A greasy groove with charged edges sets two demands at once: a binder must bury enough oil to hold on, yet place its charges where the rim can answer them. The target here is MraZ, a bacterial transcriptional regulator, from Verrucomicrobiota. No laboratory measurements are involved: the structures and the binding outcomes are all computed.

The target's sequence: MPGLVVKADSMSPFMGEYRHRLEQNRVTLPGRWRQATTTKAFVLALWPVGVDQHLLALPPGWWAKLLSKTSEGELTDDELAATERVLGGSVAWVELDNAGRLALPEHMVSRAGIAGEVVLVGRLDKFELWEPQRYAEVLQESRKIASSVLKRLKI

The starting binder, a 72-residue minibinder: NSKRRRKKLSLLLMLYFFFREPLANPNLSPETRKELEEIKQLAKEKIENFAEKMLEDGDISEEEYAEVMEAI

A model of the two together, with the target as the first chain:
């Protein structure tokens, strides 16, 4: 069996940003992400709840960490409320197909403003899916705020 | 307090059933099934431990405890 490689799951499998075309509301996950974890299922959520700025993809490992914190009494009231909002909002289980693609529910894609193209944004133990122009605007605003803070502190 | 603990128990139960839902799909890949079963079992263990502690501390009744245990 010299050609068989069994990969251990990475603690931070989702790194980087990738732009992809949606094909029939399906998007291919980056090969590097798929090589970094054996996870094929995710909870897909509109986020923030009630704003629907983007989609959030939460793998089982993320949920395991949440469960561990809950049982250990480490969750704050804010974290508990945020968890309730995720579960009470628009969510769906999605699974990678044999070609490594996620089928995104049409209503979630529509509400997140995603059409044609999507940006996949790694957040280490989870990832996000964004409409590309909206993501670019959020990044530009974040960079402007960070630059302003750094300039003020250097004075 | 007892009200906050009841909300936490309710949340754990919602998570348990949320993880159980996709397991009804007979076409789930073996890797996904294994991962979801492990998460479901983890949630069950957390509910058991938390409900037992709540019963010991008087936050829930024996009847409420039995209902939780029967549900999972």

On the target, W63, L67, L87, V43 and W93 offer a broad hydrophobic surface, with acidic D77, E84, E72 and E95 around it. The binder meets this with two helices. In the starting model, helix 1 supplies L11, L15, F18 and F19 to the greasy surface, while its R4 pairs with the target's D77. Helix 2 adds I39 and L42, with E35 and K46 making polar contacts. Each candidate below changes the best design so far, called the parent, and replaces it only if it is predicted to bind better.

## L11M + P22R + I39S

This candidate carries three mutations, L11M and P22R in helix 1 and I39S in helix 2, and it scores far below the parent, which stays in place. In the parent, L11 touches the target's L80 and T83, P22 rests on W93, and I39 covers P60 and A64. The model cannot place any of the three replacements with confidence. Putting polar serine and charged arginine against hydrophobic neighbors probably hurts, but the three effects cannot be separated.

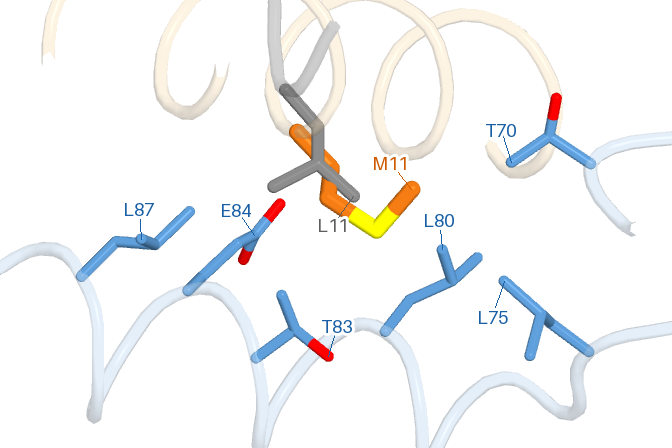
Close-up of L11M, with the old side chain gray, the new one orange, and the target's T70, L75, L80, T83, E84 and L87 blue. Here and below, any dashes link polar atoms that lie close in one sampled model; the discussion ignores those that don't recur across predictions.

## F19M

F19M, in helix 1, leaves predicted binding essentially unchanged, so the parent is kept. F19 sits against two target tryptophans, W63 and W93, and M19 touches both as well. The likely reason for the tie is that methionine is also large and hydrophobic, so the surface stays covered without the aromatic ring.

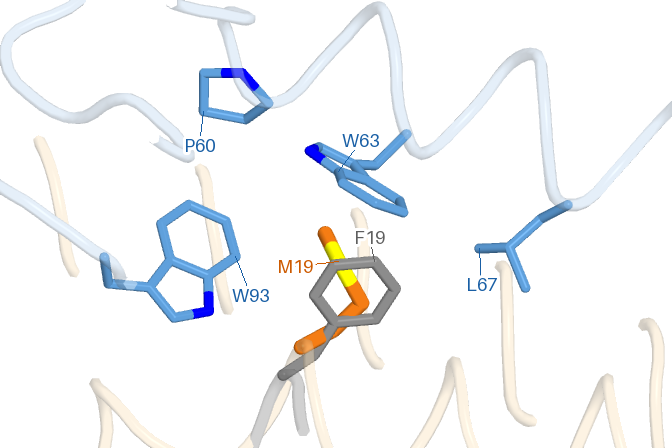
Close-up of F19M beside the target's P60, W63, L67 and W93.

## E31D

The E31D mutation, near the start of helix 2, scores level with the parent and is not carried forward. E31 makes only slight contact with the target's K40, and the shorter D31 has no lasting contact at all. Both side chains are acidic, and there was little interaction here to lose.

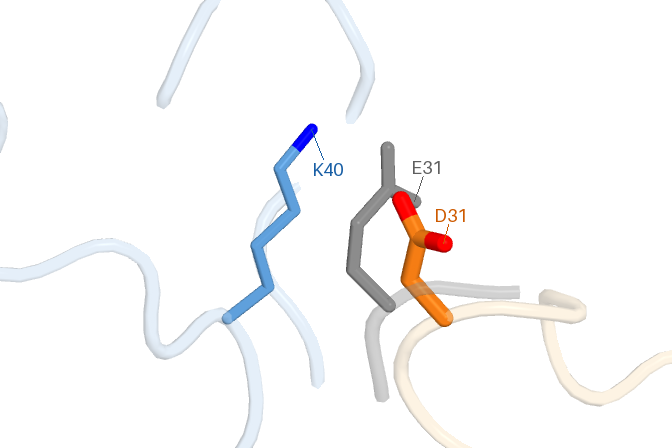
Close-up of E31D and the target's K40.

## L36A

Trimming a leucine in helix 2 with L36A makes no real difference to predicted binding, and the parent remains. L36 lies on the target's W93, and the much smaller A36 still reaches it. The model also brings the binder's T32 onto W93, which may help make up for the lost bulk.

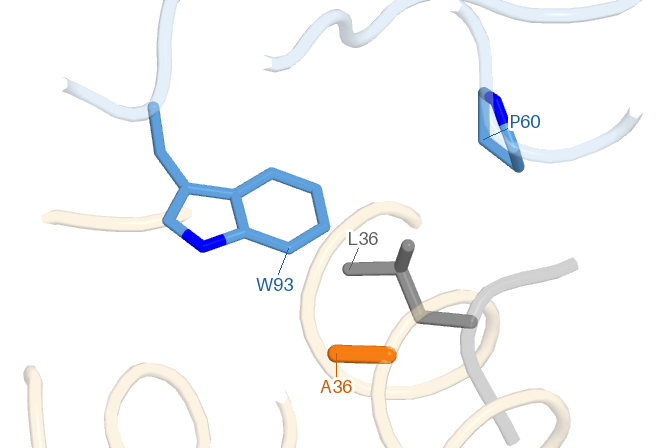
Close-up of L36A with the target's P60 and W93.

## L12Y + P22M + L42V

With L12Y and P22M in helix 1 and L42V in helix 2, this candidate is predicted to diminish binding, and the parent holds. L12 has only light contact with the target's L67 and T70, P22 lies on W93, and L42 fills space beside A64 and L67. None of the new side chains gets a confident position. All three remain largely hydrophobic, so the contacts do not show which change is to blame.

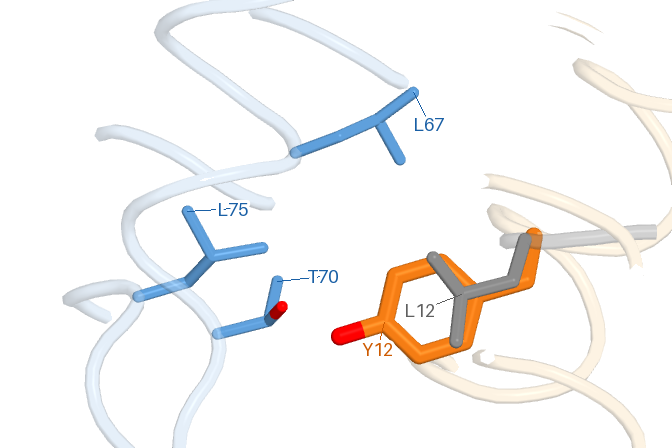
Close-up of L12Y near the target's L67, T70 and L75.

## L11I

L11I, in helix 1, is predicted to boost binding, and it becomes the new parent. Where L11 touches the target's L80 and T83, I11 meets T70, L80 and E84. Nearby, K7 now reaches L80, L12 reaches S71 and M14 reaches L87. Isoleucine is as greasy as leucine but differently shaped, so a better fit is a reasonable inference.

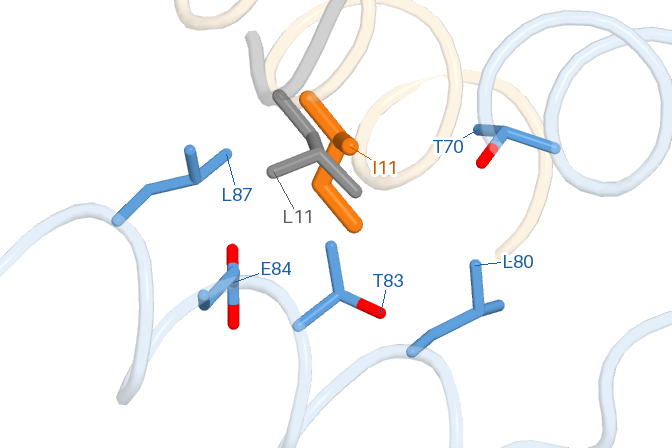
Close-up of L11I among the target's T70, L80, T83, E84 and L87.

## E35Q

In helix 2, E35Q gives weaker predicted binding than the parent, which now carries I11 and stays. E35 forms a hydrogen bond to the target's T39 and lies against T39 and P60. Q35 keeps only faint contact with T38, T39 and P60, and the hydrogen bond is gone. That loss may explain the drop, although K7, L12 and F18 each give up a contact too.

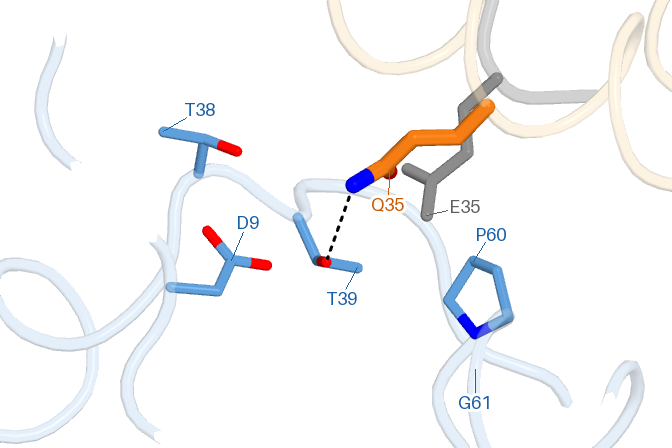
Close-up of E35Q with the target's D9, T38, T39, P60 and G61.

## F18L

Swapping a phenylalanine in helix 1 for leucine, F18L scores above the parent and takes its place. F18 touches the target's V43, W63, L87, V91 and W93, and its backbone hydrogen-bonds to W93. L18 keeps that hydrogen bond along with V43, W63 and W93, but leaves L87 and V91. Fewer contacts with a better result is not something the contact list explains; perhaps the smaller side chain simply fits with less crowding.

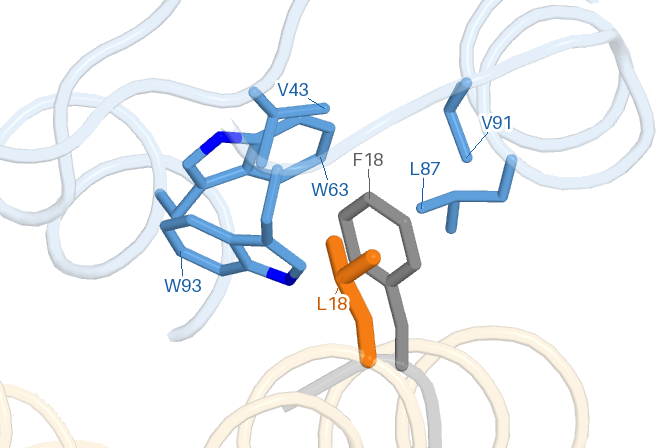
Close-up of F18L facing the target's V43, W63, L87, V91 and W93.

## A43W

A43W puts the bulkiest side chain where helix 2 had one of the smallest, and the candidate falls far below the parent, which is retained. A43 sits directly on the target's L67. W43 has no confident placement in the model. Tryptophan is hydrophobic, so greasiness is not the obvious problem; its size probably is.

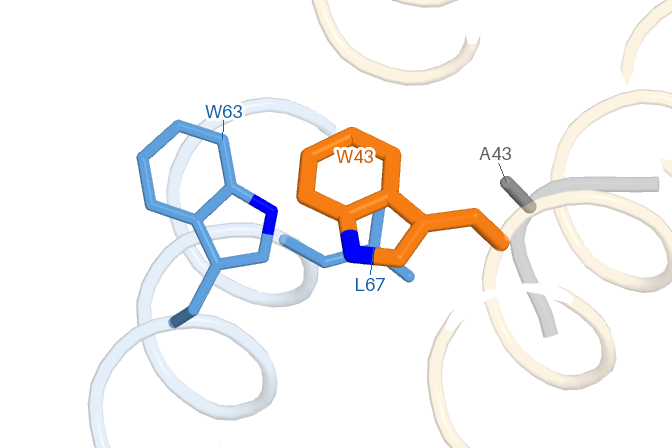
Close-up of A43W against the target's W63 and L67.

## K7R + F19M + E38A

Two mutations in helix 1, K7R and F19M, join E38A in helix 2, and together they score about even with the parent, which stays. K7 pairs with the target's E84 and touches L80; R7 does the same, as expected from another positive charge. M19 touches W63 and W93, while position 38 has no steady contact before or after. The tie fits F19M's earlier showing, but small opposing effects could be hidden in the set.

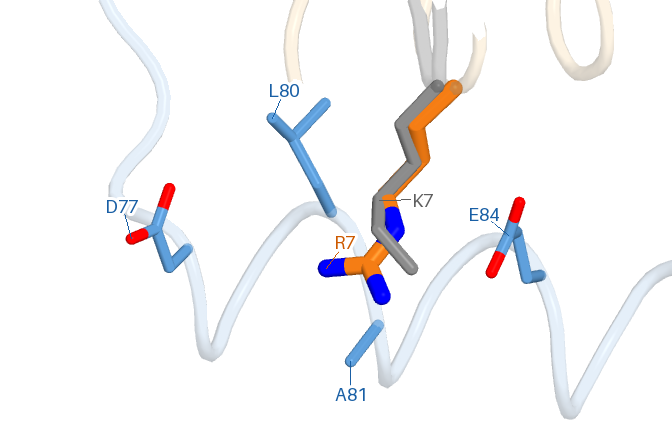
Close-up of K7R with the target's D77, L80, A81 and E84.

## L18M

L18M, at the helix 1 position where leucine replaced phenylalanine, is predicted to diminish binding, so L18 stays in the parent. Both side chains are hydrophobic, and the backbone hydrogen bond to the target's W93 survives. M18 gains L87 but no longer packs against W93, a contact that both F18 and L18 make. Losing it may contribute to the weaker prediction.

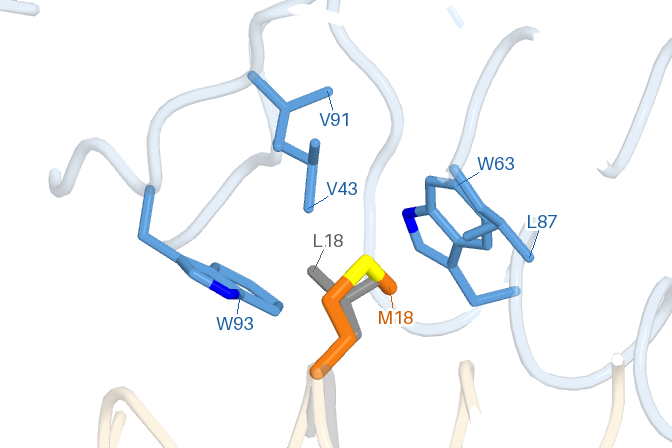
Close-up of L18M near the target's V43, W63, L87, V91 and W93.

## K8R + P22G + L36A

Combining K8R and P22G in helix 1 with L36A in helix 2 gives weaker predicted binding, and the parent is unchanged. K8 hydrogen-bonds to the target's G73 backbone and touches T70 and L80. R8 bonds instead to the backbones of T70 and S71. G22 only grazes W93, and A36 keeps W93 but loses P60. Less hydrophobic cover is a plausible cause, but the blame cannot be assigned to one mutation.

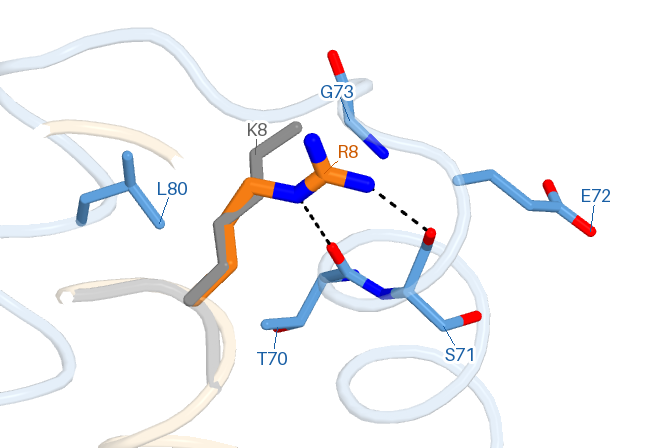
Close-up of K8R around the target's T70, S71, E72, G73 and L80.

## P22G

P22G, tested alone near the end of helix 1, scores much like the parent, which is kept. P22 rests on the target's W93, while G22, with no side chain beyond hydrogen, barely meets it. The model also loses S29's hydrogen bond to E95 and K46's salt bridge with E72. That these losses cost so little suggests that P22's contact is worth little by itself.

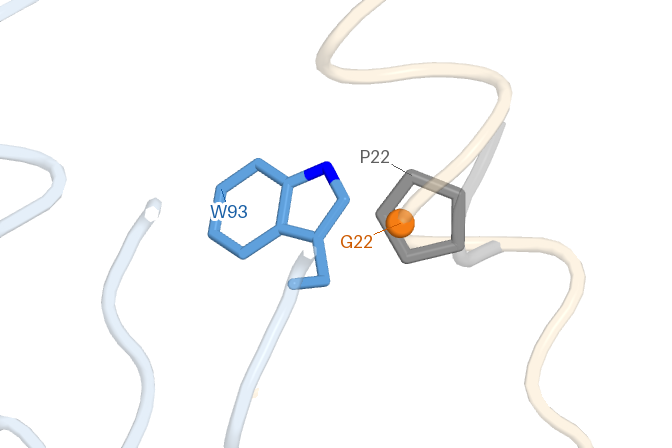
Close-up of P22G and the target's W93.

## R4W

At the start of helix 1, R4W makes predicted binding far weaker, and the parent stands. R4 forms a salt bridge with the target's D77, hydrogen-bonds to the backbone of L75 and touches L80. W4 still lies against D77 and L80, but both polar interactions disappear. The likely cost is the lost positive charge beside an acidic residue, which an aromatic ring cannot replace.

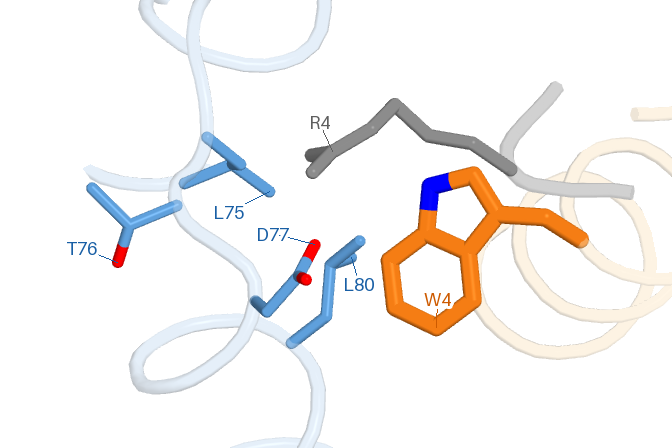
Close-up of R4W with the target's L75, T76, D77 and L80.

## K7R + L12M + L15I

Three helix 1 mutations, K7R, L12M and L15I, are predicted to boost binding by a large margin, and the candidate becomes the new parent. R7 keeps K7's salt bridge with the target's E84 and its contact with L80. M12 holds on to T70 and S71 and adds L67; I15 keeps W63, L67 and L87 and adds L66. Broader hydrophobic contact may be the reason, but the three mutations share the credit.

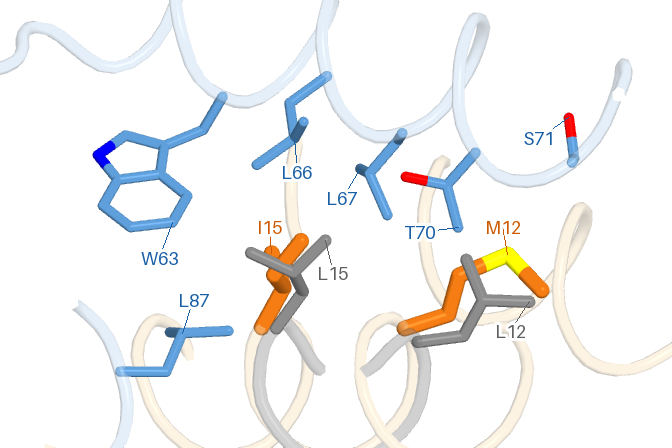
Close-up of L15I and L12M among the target's W63, L66, L67, T70, S71 and L87.

## K8N + E31D + K46N

K8N in helix 1, together with E31D and K46N in helix 2, leaves predicted binding about where it was, so the parent is kept. N8 touches the target's T70 as K8 does, and position 31 has no steady contact either way. N46 stays on S71 but gives up K46's salt bridge with E72. That charge pair seems to add little here, unless another change in the set offsets its loss.

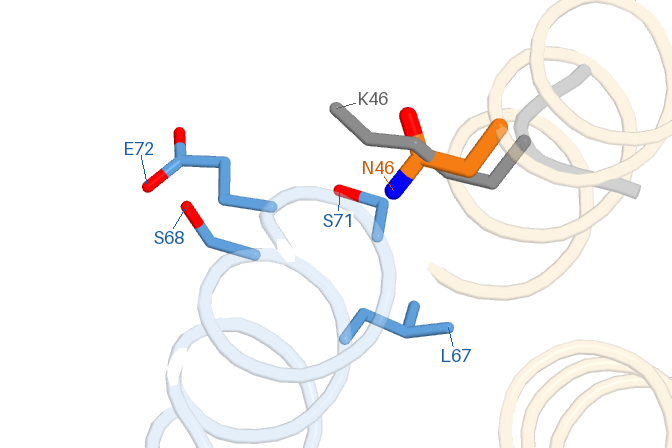
Close-up of K46N with the target's L67, S68, S71 and E72.

## K8F

K8F, alone in helix 1, scores below the parent and is not adopted. K8 lies along the target's T70, whereas F8 turns to L75. Around it, R4 loses L80, and both I11 and M12 lose T70. The bulky aromatic ring may disturb its neighbors; lost charge is a weaker explanation, since uncharged N8 was tolerated in the previous set.

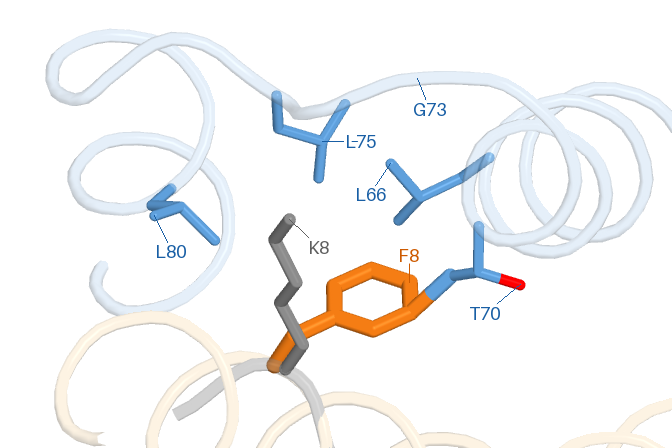
Close-up of K8F near the target's L66, T70, G73, L75 and L80.

## The best design

The overall best is the parent that K8F failed to displace. It differs from the start by K7R, L11I, L12M, L15I and F18L, all in helix 1, and its predicted binding is far stronger.

The final sequence: NSKRRRRKLSIMLMIYFLFREPLANPNLSPETRKELEEIKQLAKEKIENFAEKMLEDGDISEEEYAEVMEAI

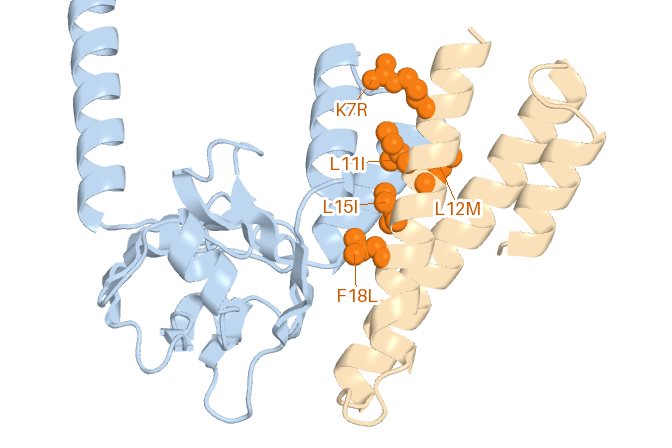
The whole final complex, target pale blue and binder pale orange, with the side chains that differ from the start as orange spheres.

## What this target wants from a binder

The predictions favor a helix 1 with a well-fitted hydrophobic face. Isoleucine is preferred to leucine at position 11, and leucine to phenylalanine or methionine at 18, beside the target's W63 and W93. M12 and I15 belong to a strongly favored set that also includes R7, so their separate worth is unknown.

Charge matters at the rim. Arginine at position 4 is favored opposite the target's D77, and tryptophan there is heavily penalized. A positive residue at 7 suits E84, with lysine and arginine not separated. On helix 2, E35 is favored over glutamine near T39.

Size sets limits. Position 43 should stay small beside L67, and phenylalanine is best avoided at 8. Other places are more forgiving: F19M, L36A, E31D and P22G each score about level alone. Polar residues facing the greasy surface look risky, although the one candidate that tests this, with I39S and P22R, also changes L11.